Scientist: The target is Stage 0 sporulation protein A homolog from Lachnospiraceae, possibly only one domain of it. The binder is an antibody Fv, numbered sequentially along each chain.
Target sequence: MSKEKNAAILLISDDKNIFDTVQTLLKDKWEVKQYKFSELGKDALQGDFIVIIDFDKERIDKEQLGAIIQIKGSFGNLIPVLAILPEKNPQDIFEVLKLGAFDYITRRELNRKLEIKVKEIIRWKWYENRNLQ
Starting design: VH: QVQLQQPGAELVKPGASVRLSCKASGYNFLNFFIYWVRQRPGQGLQSIGGILPRLEVTNFNERFKTKATLTVDKSSSIAYLQLNSLTSEDSAVYYCTRLNLYDGAVMFAYWGQGTLVTVSA VL: DIQMTQTTSSLSASLGDRVTISCRASQDISKRLNWYQQKPDGTVKLLIYYTSNLFSGVSSRFSGSGSGTDYSLTIKNLEQEDIATYFCQQSYSLTDTFGGGTKLEIK

Predicted structure:
């Protein structure tokens, strides 16, 4: 509980249904703020965040993949990114991880896995901040 | 002091399999991709594929999909490359390397010293 | 696969010289180009990442430039320790590919 008050969730998504789902699943424990992809880079964002990026329903394109790079550039390489993928596609999974996403989840898995994944990221952030190896 | 330690050489017979090791130290093994790169005698560097230890997600260069298997031992911080059905064309130096991400750029910042695999009858 | 071409396979130069090693990609790689040094003993080290950024601990005698499909590595004030083979590598696609290498010798 106390760890959760120090982190906010930034959701990058153009899909209102995804925002509503994510907020319903997480709002009791974390503040969730939505940004559209077109809004990236307009504001200087500060703080201790977990970033969730919701990739396009049809396929992942280069502009959406660029959001990972842009977030890492804005918040630093250690900012945790969770990728929401439209479906389980091995090449898409590998690419988001290679570009620096911490983990992924498919849209179908949101209700079952989203909170678990966020808690895993929080534990990982705590471990990295202690410099344990 | 990131280090990737590889055995110096392996001598194997045609048709056999070999498992090459890469012992990582000086960083959190789970958080970074390990890639494998082959260099045949007198030739350039060729990427085989990579693995992210935490999730065990892999990707291969198409030509190596049936030749190579990538695995890890998370508790020992060791990455493995297994090569199957060896022929003389598999004689090469095999490097492990760690993928890095800096400022949105991707590169192979740390390299093992390589393992020389010799396939001979 | 994106093909990386280093047309010069071998290059001889004198101590103190300035040399430029070229690398061409088969398509635009948006500056996602790295340079590596392989010493005669097989040791490989990163020199330059993202076209022009010097990796930590690398001499400022090394510099990189380029865009689109055309990239280069420049080494100034050549020293004996620069005897090596130099490889470019693109990180634009999922399948990373290397150039064929340019072997530098000091005459």
């Amino acid at each position: 509980m106390s760890k959760e008050k120090n982190a906010a969730i930034l959701l990058i998504s153009d899909d209102k249904n995804i925002f509503d789902t994510v907020q319903t699943l997480l709002k009791d424990k974390w503040e969730v703020k939505q940004y559209k992809f077109s809004e990236l880079g307009k504001d200087a964002l500060q703080g201790d965040f977990i970033v969730i990026i919701d990739f396009d329903k049809e396929r992942i394109d280069k502009e959406q993949l660029g959001a990972i790079i842009q977030i890492k550039g804005s918040f630093g390489n250690l900012i945790p990114v969770l990728a929401i993928l439209p479906e389980k596609n091995p090449q898409d999974i590998f690419e988001v991880l290679k570009l620096g996403a911490f983990d992924y989840i498919t849209r179908r898995e949101l209700n079952r896995k989203l909170e678990i994944k966020v808690k895993e990221i929080i534990r990982w952030k705590w471990y990295e901040n202690r410099n344990l190896q | 002091q990131v280090q990737l330690q590889q055995p110096g050489a392996e001598l194997v017979k045609p048709g056999a399999s070999v498992r090459l090791s890469c012992k990582a130290s000086g960083y959190n093994f789970l958080n970074f991709f390990i890639y494998w790169v082959r260099q045949r005698p007198g030739q350039g560097l060729q990427s085989i594929g990579g693995i992210l230890p935490r999730l065990e997600v892999t990707n291969f260069n198409e030509r190596f999909k049936t030749k190579a298997t990538l695995t890890v031992d998370k508790s020992s911080s060791i990455a493995y490359l297994q090569l199957n059905s060896l022929t003389s064309e598999d004689s090469a130096v095999y490097y492990c390397t760690r993928l890095n991400l800096y400022d949105g750029a991707v590169m192979f910042a740390y390299w093992g010293q390589g393992t020389l695999v010799t396939v001979s009858a | 696969d994106i093909q990386m071409t280093q047309t010069t396979s071998s290059l001889s130069a004198s101590l103190g010289d300035r040399v430029t090693i070229s690398c061409r990609a088969s398509q635009d790689i948006s500056k996602r180009l790295n340079w590596y040094q392989q010493k005669p003993d097989g040791t490989v080290k990163l020199l330059i990442y993202y076209t022009s950024n010097l990796f930590s601990g690398v001499s400022s005698r090394f510099s990189g430039s380029g865009s689109g499909t055309d990239y280069s590595l420049t080494i100034k004030n050549l020293e004996q320790e620069d005897i090596a083979t130099y490889f470019c590598q693109q990180s634009y696609s999922l399948t990373d590919t290397f150039g064929g290498g340019t072997k530098l010798e000091i005459k």
Where does this antibody sit?

Colleague: Mostly on a helix running from Q91 to L99 of the target. Heavy-chain F33, Y35, L52, L55, V57 and N59 cover its greasy face, around F94 and L97. Light-chain L94 packs beside them, and light-chain D96 forms a salt bridge with target K98. At the edges, heavy-chain R54 reaches the loop at F102, heavy-chain N28 and N31 hydrogen-bond to E128, and light-chain Y92 meets K62. All of this, structures and effects alike, is what a structure prediction model expects; none of it is measured, and real binding may differ.

Scientist: Start with CDR-H3. What does heavy-chain G104->L do?

Colleague: This mutant is predicted to bind better, so it becomes the template. The contacts don't explain why: G104 only grazes target I69 and N77, and L104 holds no steady contact at all. Leucine does bring a larger, greasier side chain, but its benefit can't be traced to a particular target residue here.

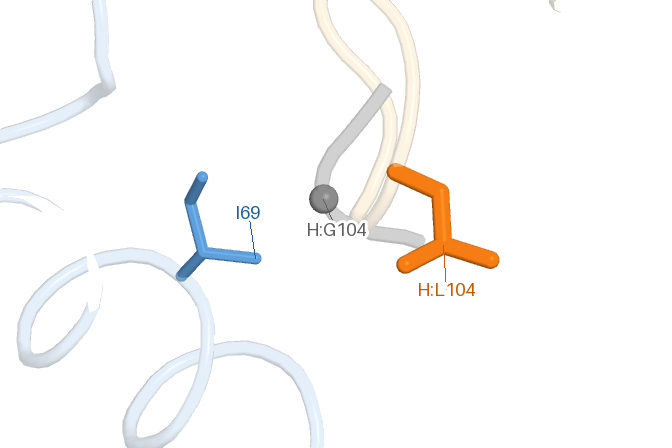
Heavy-chain G104->L, with the old side chain gray, the new one orange and target residue I69 blue. The close-ups each come from a single predicted structure, whose polar contacts are dashed; only those that persist from model to model count as bonds in the text.

Scientist: Next, a pair: heavy-chain N59->L in CDR-H2 with light-chain Y92->F in CDR-L3.

Colleague: The predicted effect is negative, and the template stays. Heavy-chain residue 59 packs against target F94 before and after. Light-chain F92 still packs on K62 but loses the hydrogen bond that the Y92 backbone makes there. That loss may contribute, though the missing hydroxyl isn't a direct explanation, since the bond comes from the backbone. The two mutations can't be separated.

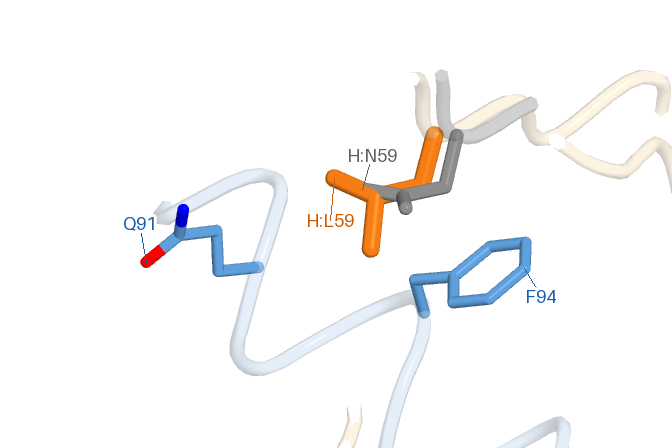
Heavy-chain N59->L beside target residues Q91 and F94.

Scientist: And heavy-chain Y102->V with light-chain L94->A?

Colleague: This mutant is predicted to bind far worse and is dropped. In the template, light-chain L94 packs on Q91, F94 and E95, and its backbone hydrogen-bonds to K98. Heavy-chain Y102 has no steady contact to lose. The model can no longer place the mutant reliably, so there are no new contacts to compare. Alanine's smaller side chain probably fills the spot by F94 less well, but the pair was only tried together.

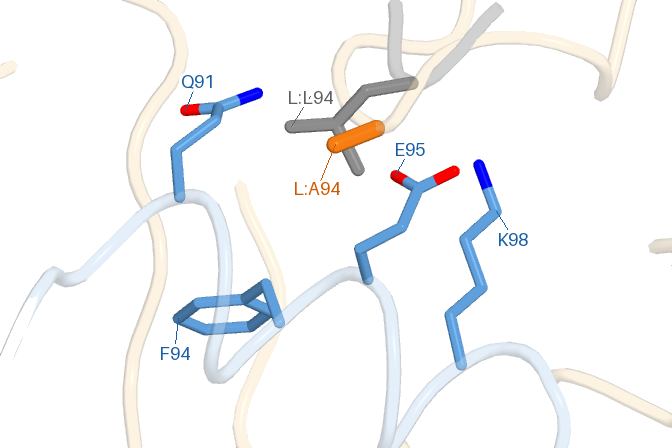
Light-chain L94->A and target residues Q91, F94, E95 and K98.

Scientist: Now heavy-chain V57->L, together with light-chain R32->Y in CDR-L1.

Colleague: It is predicted to impair binding severely, and the template is unchanged. Heavy-chain V57 sits against I93, F94 and L97, while light-chain R32 merely brushes I69. Again the predicted placement is too uncertain to read. One possibility is that leucine is too bulky for V57's place on the helix, but R32->Y could share the blame.

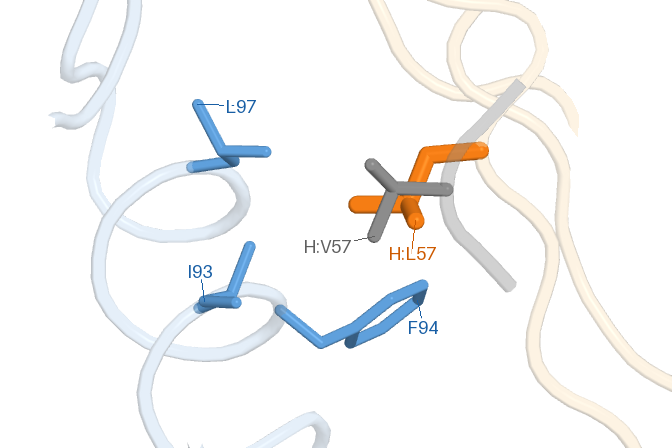
Heavy-chain V57->L at target residues I93, F94 and L97.

Scientist: Does the neighboring position behave the same way? Take heavy-chain L55->M alone.

Colleague: Predicted binding hardly changes, so the template stays. L55 packs on L97 and D103; M55 keeps both and adds Y104, while heavy-chain V57 loses its packing on F94. Methionine is also greasy and of similar size, which probably explains why the swap is tolerated.

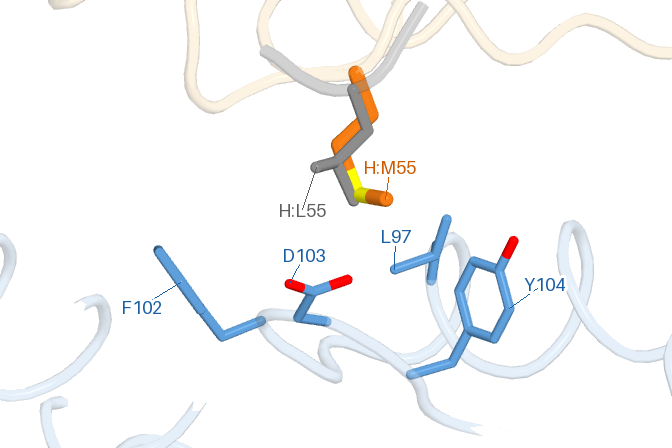
Heavy-chain L55->M near target residues L97, F102, D103 and Y104.

Scientist: Try V57->L again, this time with N31->V in CDR-H1, both heavy-chain.

Colleague: The predicted effect is strongly negative, and the mutant is set aside. V31 swaps the hydrogen bond to E128 for packing on W124. L57 keeps F94 and L97 but loses I93. Elsewhere, heavy-chain L55 loses D103, and the light-chain Y92 backbone loses its bond to K62. With so many contacts gone, a weaker prediction is unsurprising. V57->L has now been in two poor mutants, but never alone.

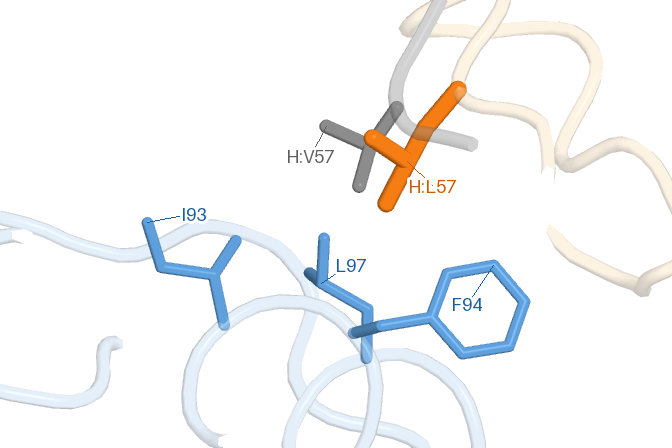
Heavy-chain V57->L, shown with target residues I93, F94 and L97.

Scientist: What about heavy-chain N28->H with light-chain Y92->W?

Colleague: This mutant is predicted to bind about as well as the template, which stays. H28 gives up N28's hydrogen bond to E128 and only skims E128 and N131. Light-chain W92 keeps both the packing on K62 and the backbone hydrogen bond. Tryptophan, like tyrosine, is a large aromatic, which may be why that contact survives.

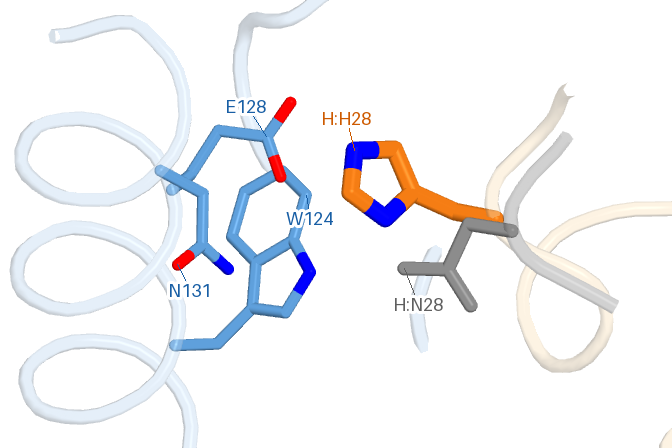
Heavy-chain N28->H and target residues W124, E128 and N131.

Scientist: Back to heavy-chain N31, now N31->F, paired with light-chain S93->A.

Colleague: It is predicted to improve binding and becomes the template. F31 loses the hydrogen bond to E128 but packs on F102 and W124, a likely match of aromatic with aromatic. Light-chain residue 93 makes only light contact either way, near K98. Heavy-chain L101 also gains packing on K72, and L104 now packs on G73. The contacts point toward F31, but the pair wasn't split.

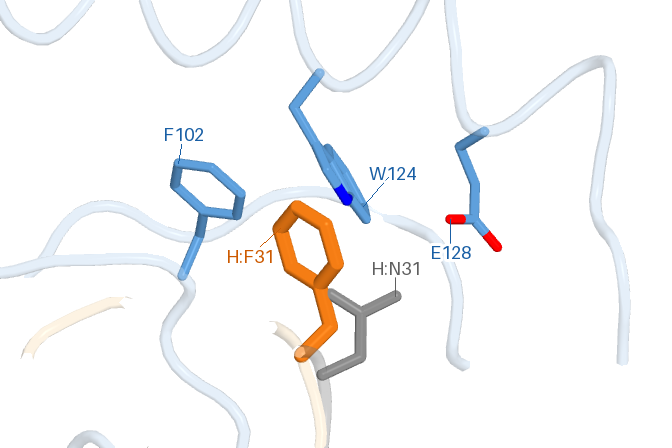
Heavy-chain N31->F with target residues F102, W124 and E128.

Scientist: On this new template, heavy-chain N59->F and R98->T?

Colleague: This one is predicted to bind worse, so the template holds. F59 still packs on F94, as N59 does. T98 loses a slight contact with Q133, and heavy-chain V106 gains packing on K98. Nothing in those contacts clearly accounts for the drop.

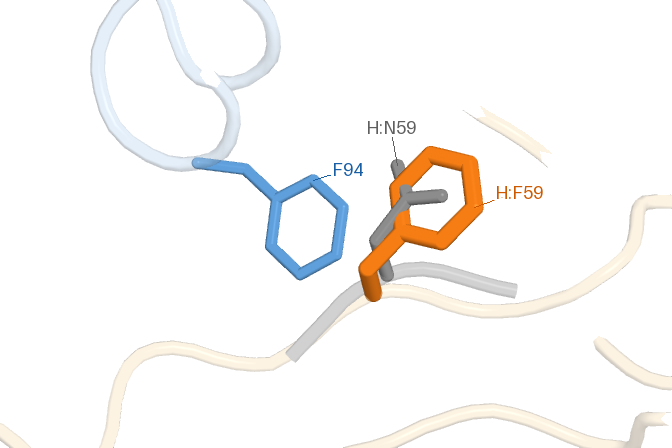
Heavy-chain N59->F against target residue F94.

Scientist: Then heavy-chain F33->L in CDR-H1 with V106->N in CDR-H3.

Colleague: The predicted effect is positive, and this mutant is the new template. L33 keeps F94 and K98 but gives up L97. V106 only touches K98 and L99 lightly, whereas the N106 side chain hydrogen-bonds to the backbone of K98, something valine's hydrocarbon side chain cannot do. Heavy-chain F32 also gains L132, while L101 loses K72. The new hydrogen bond is a plausible source of the gain, not a proven one.

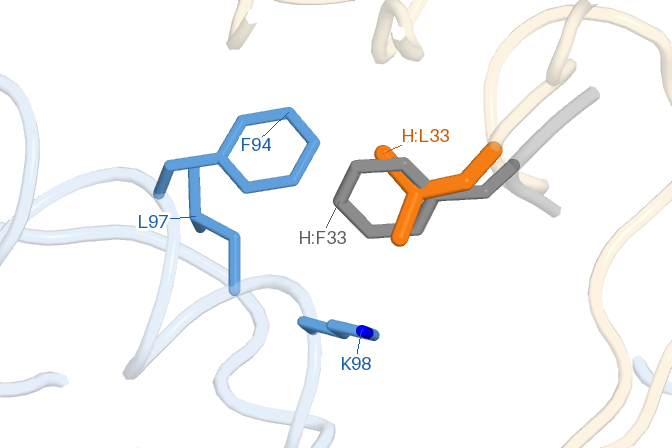
Heavy-chain F33->L around target residues F94, L97 and K98.

Scientist: Now two light-chain mutations, Y92->W and D96->A.

Colleague: This mutant is predicted to bind far worse, and the template remains. W92 keeps its packing and backbone bond at K62. A96, however, has no charge to pair with K98, so D96's salt bridge disappears. The heavy chain also loses the R98 and N106 hydrogen bonds to the backbones of Q133 and K98, and L104 loses K72, though N106 now packs on K98. The lost salt bridge is the likeliest reason, but D96->A wasn't tested alone.

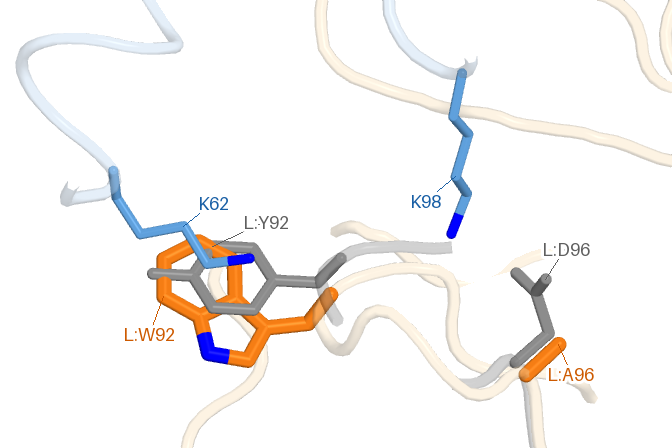
Light-chain Y92->W and D96->A with target residues K62 and K98.

Scientist: Does heavy-chain 33 prefer its original residue after all? That's L33->F, with light-chain K31->N.

Colleague: Neither better nor worse: predicted binding is about level, so the template keeps L33. F33 regains L97 alongside F94 and K98, and light-chain residue 31 has no steady contact in either form. Both leucine and phenylalanine are large and greasy, which probably suits this spot.

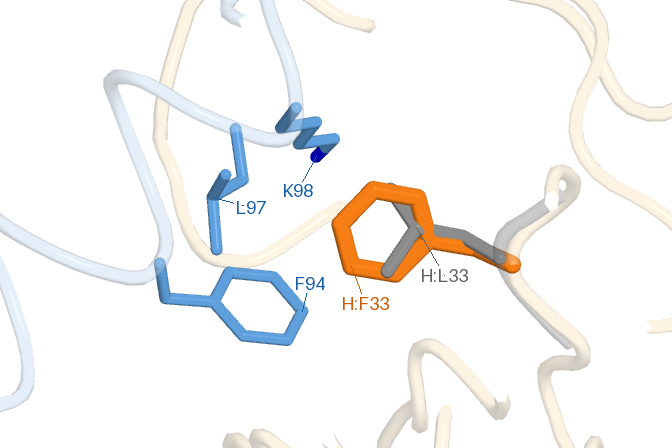
Heavy-chain L33->F beside target residues F94, L97 and K98.

Scientist: Next, heavy-chain F31->L and L55->I.

Colleague: It is predicted to impair binding, and the template stands. L31 keeps W124 but loses F102; I55 keeps L97 but loses D103. Heavy-chain F32, V57 and R98 also lose contacts with L132, F94 and the Q133 backbone. Leucine lacks the aromatic ring that suits F102 and W124, which may be part of it, but the two changes are entangled.

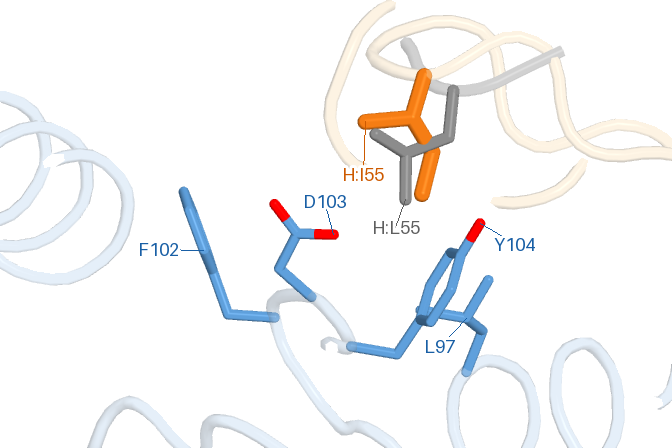
Heavy-chain L55->I near target residues L97, F102, D103 and Y104.

Scientist: And heavy-chain L33->V with L55->R?

Colleague: This mutant is predicted to bind much worse and isn't carried forward. The template's L33 packs on F94 and K98, and its L55 on L97 and D103. The mutant has no dependable predicted placement, so its own contacts can't be read. A charged arginine is probably a poor replacement for leucine against L97, but the smaller V33 may also contribute.

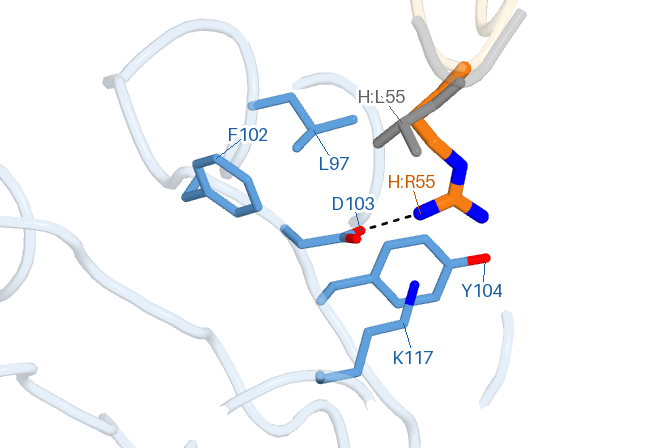
Heavy-chain L55->R with target residues L97, F102, D103, Y104 and K117.

Scientist: Which design comes out on top?

Colleague: The template from F33->L/V106->N. It carries heavy-chain N31->F, F33->L, G104->L and V106->N, plus light-chain S93->A, and is predicted to bind far better than the starting design.
Final design: VH: QVQLQQPGAELVKPGASVRLSCKASGYNFLFFLIYWVRQRPGQGLQSIGGILPRLEVTNFNERFKTKATLTVDKSSSIAYLQLNSLTSEDSAVYYCTRLNLYDLANMFAYWGQGTLVTVSA VL: DIQMTQTTSSLSASLGDRVTISCRASQDISKRLNWYQQKPDGTVKLLIYYTSNLFSGVSSRFSGSGSGTDYSLTIKNLEQEDIATYFCQQSYALTDTFGGGTKLEIK

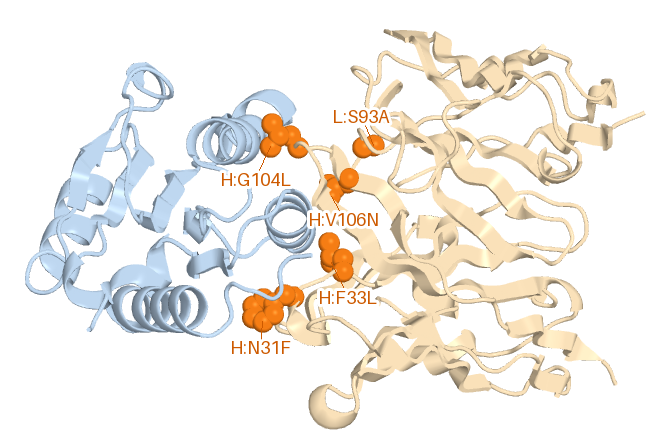
The whole final complex, with the target pale blue, the binder pale orange and the side chains that differ from the start shown as orange spheres.

Scientist: So what does this target want from a binder?

Colleague: The predictions favor a greasy patch over F94 and L97, with a few well-placed polar contacts around it. On the heavy chain, 33 accepts leucine or phenylalanine, and 55 accepts leucine or methionine. Isoleucine or arginine at 55 appears only in weaker pairs, as does leucine at 57, so valine is the safer choice there. Keep N59: leucine and phenylalanine both touch F94 too, yet both came in worse pairs.

At F102 and W124, an aromatic at heavy-chain 31 looks best; valine and leucine there came in worse pairs. K98 seems to want an acid at light-chain 96 and asparagine at heavy-chain 106. Light-chain L94 is best left large and greasy, while light-chain 92 can probably be tyrosine or tryptophan beside K62. Heavy-chain L104 ends up packing on I69, K72 and G73, and R98 hydrogen-bonds to the Q133 backbone.

What to avoid, then, is shrinking or charging the greasy contacts, or removing the acid facing K98. Most of these lessons come from paired mutations, so they are leads to test one at a time.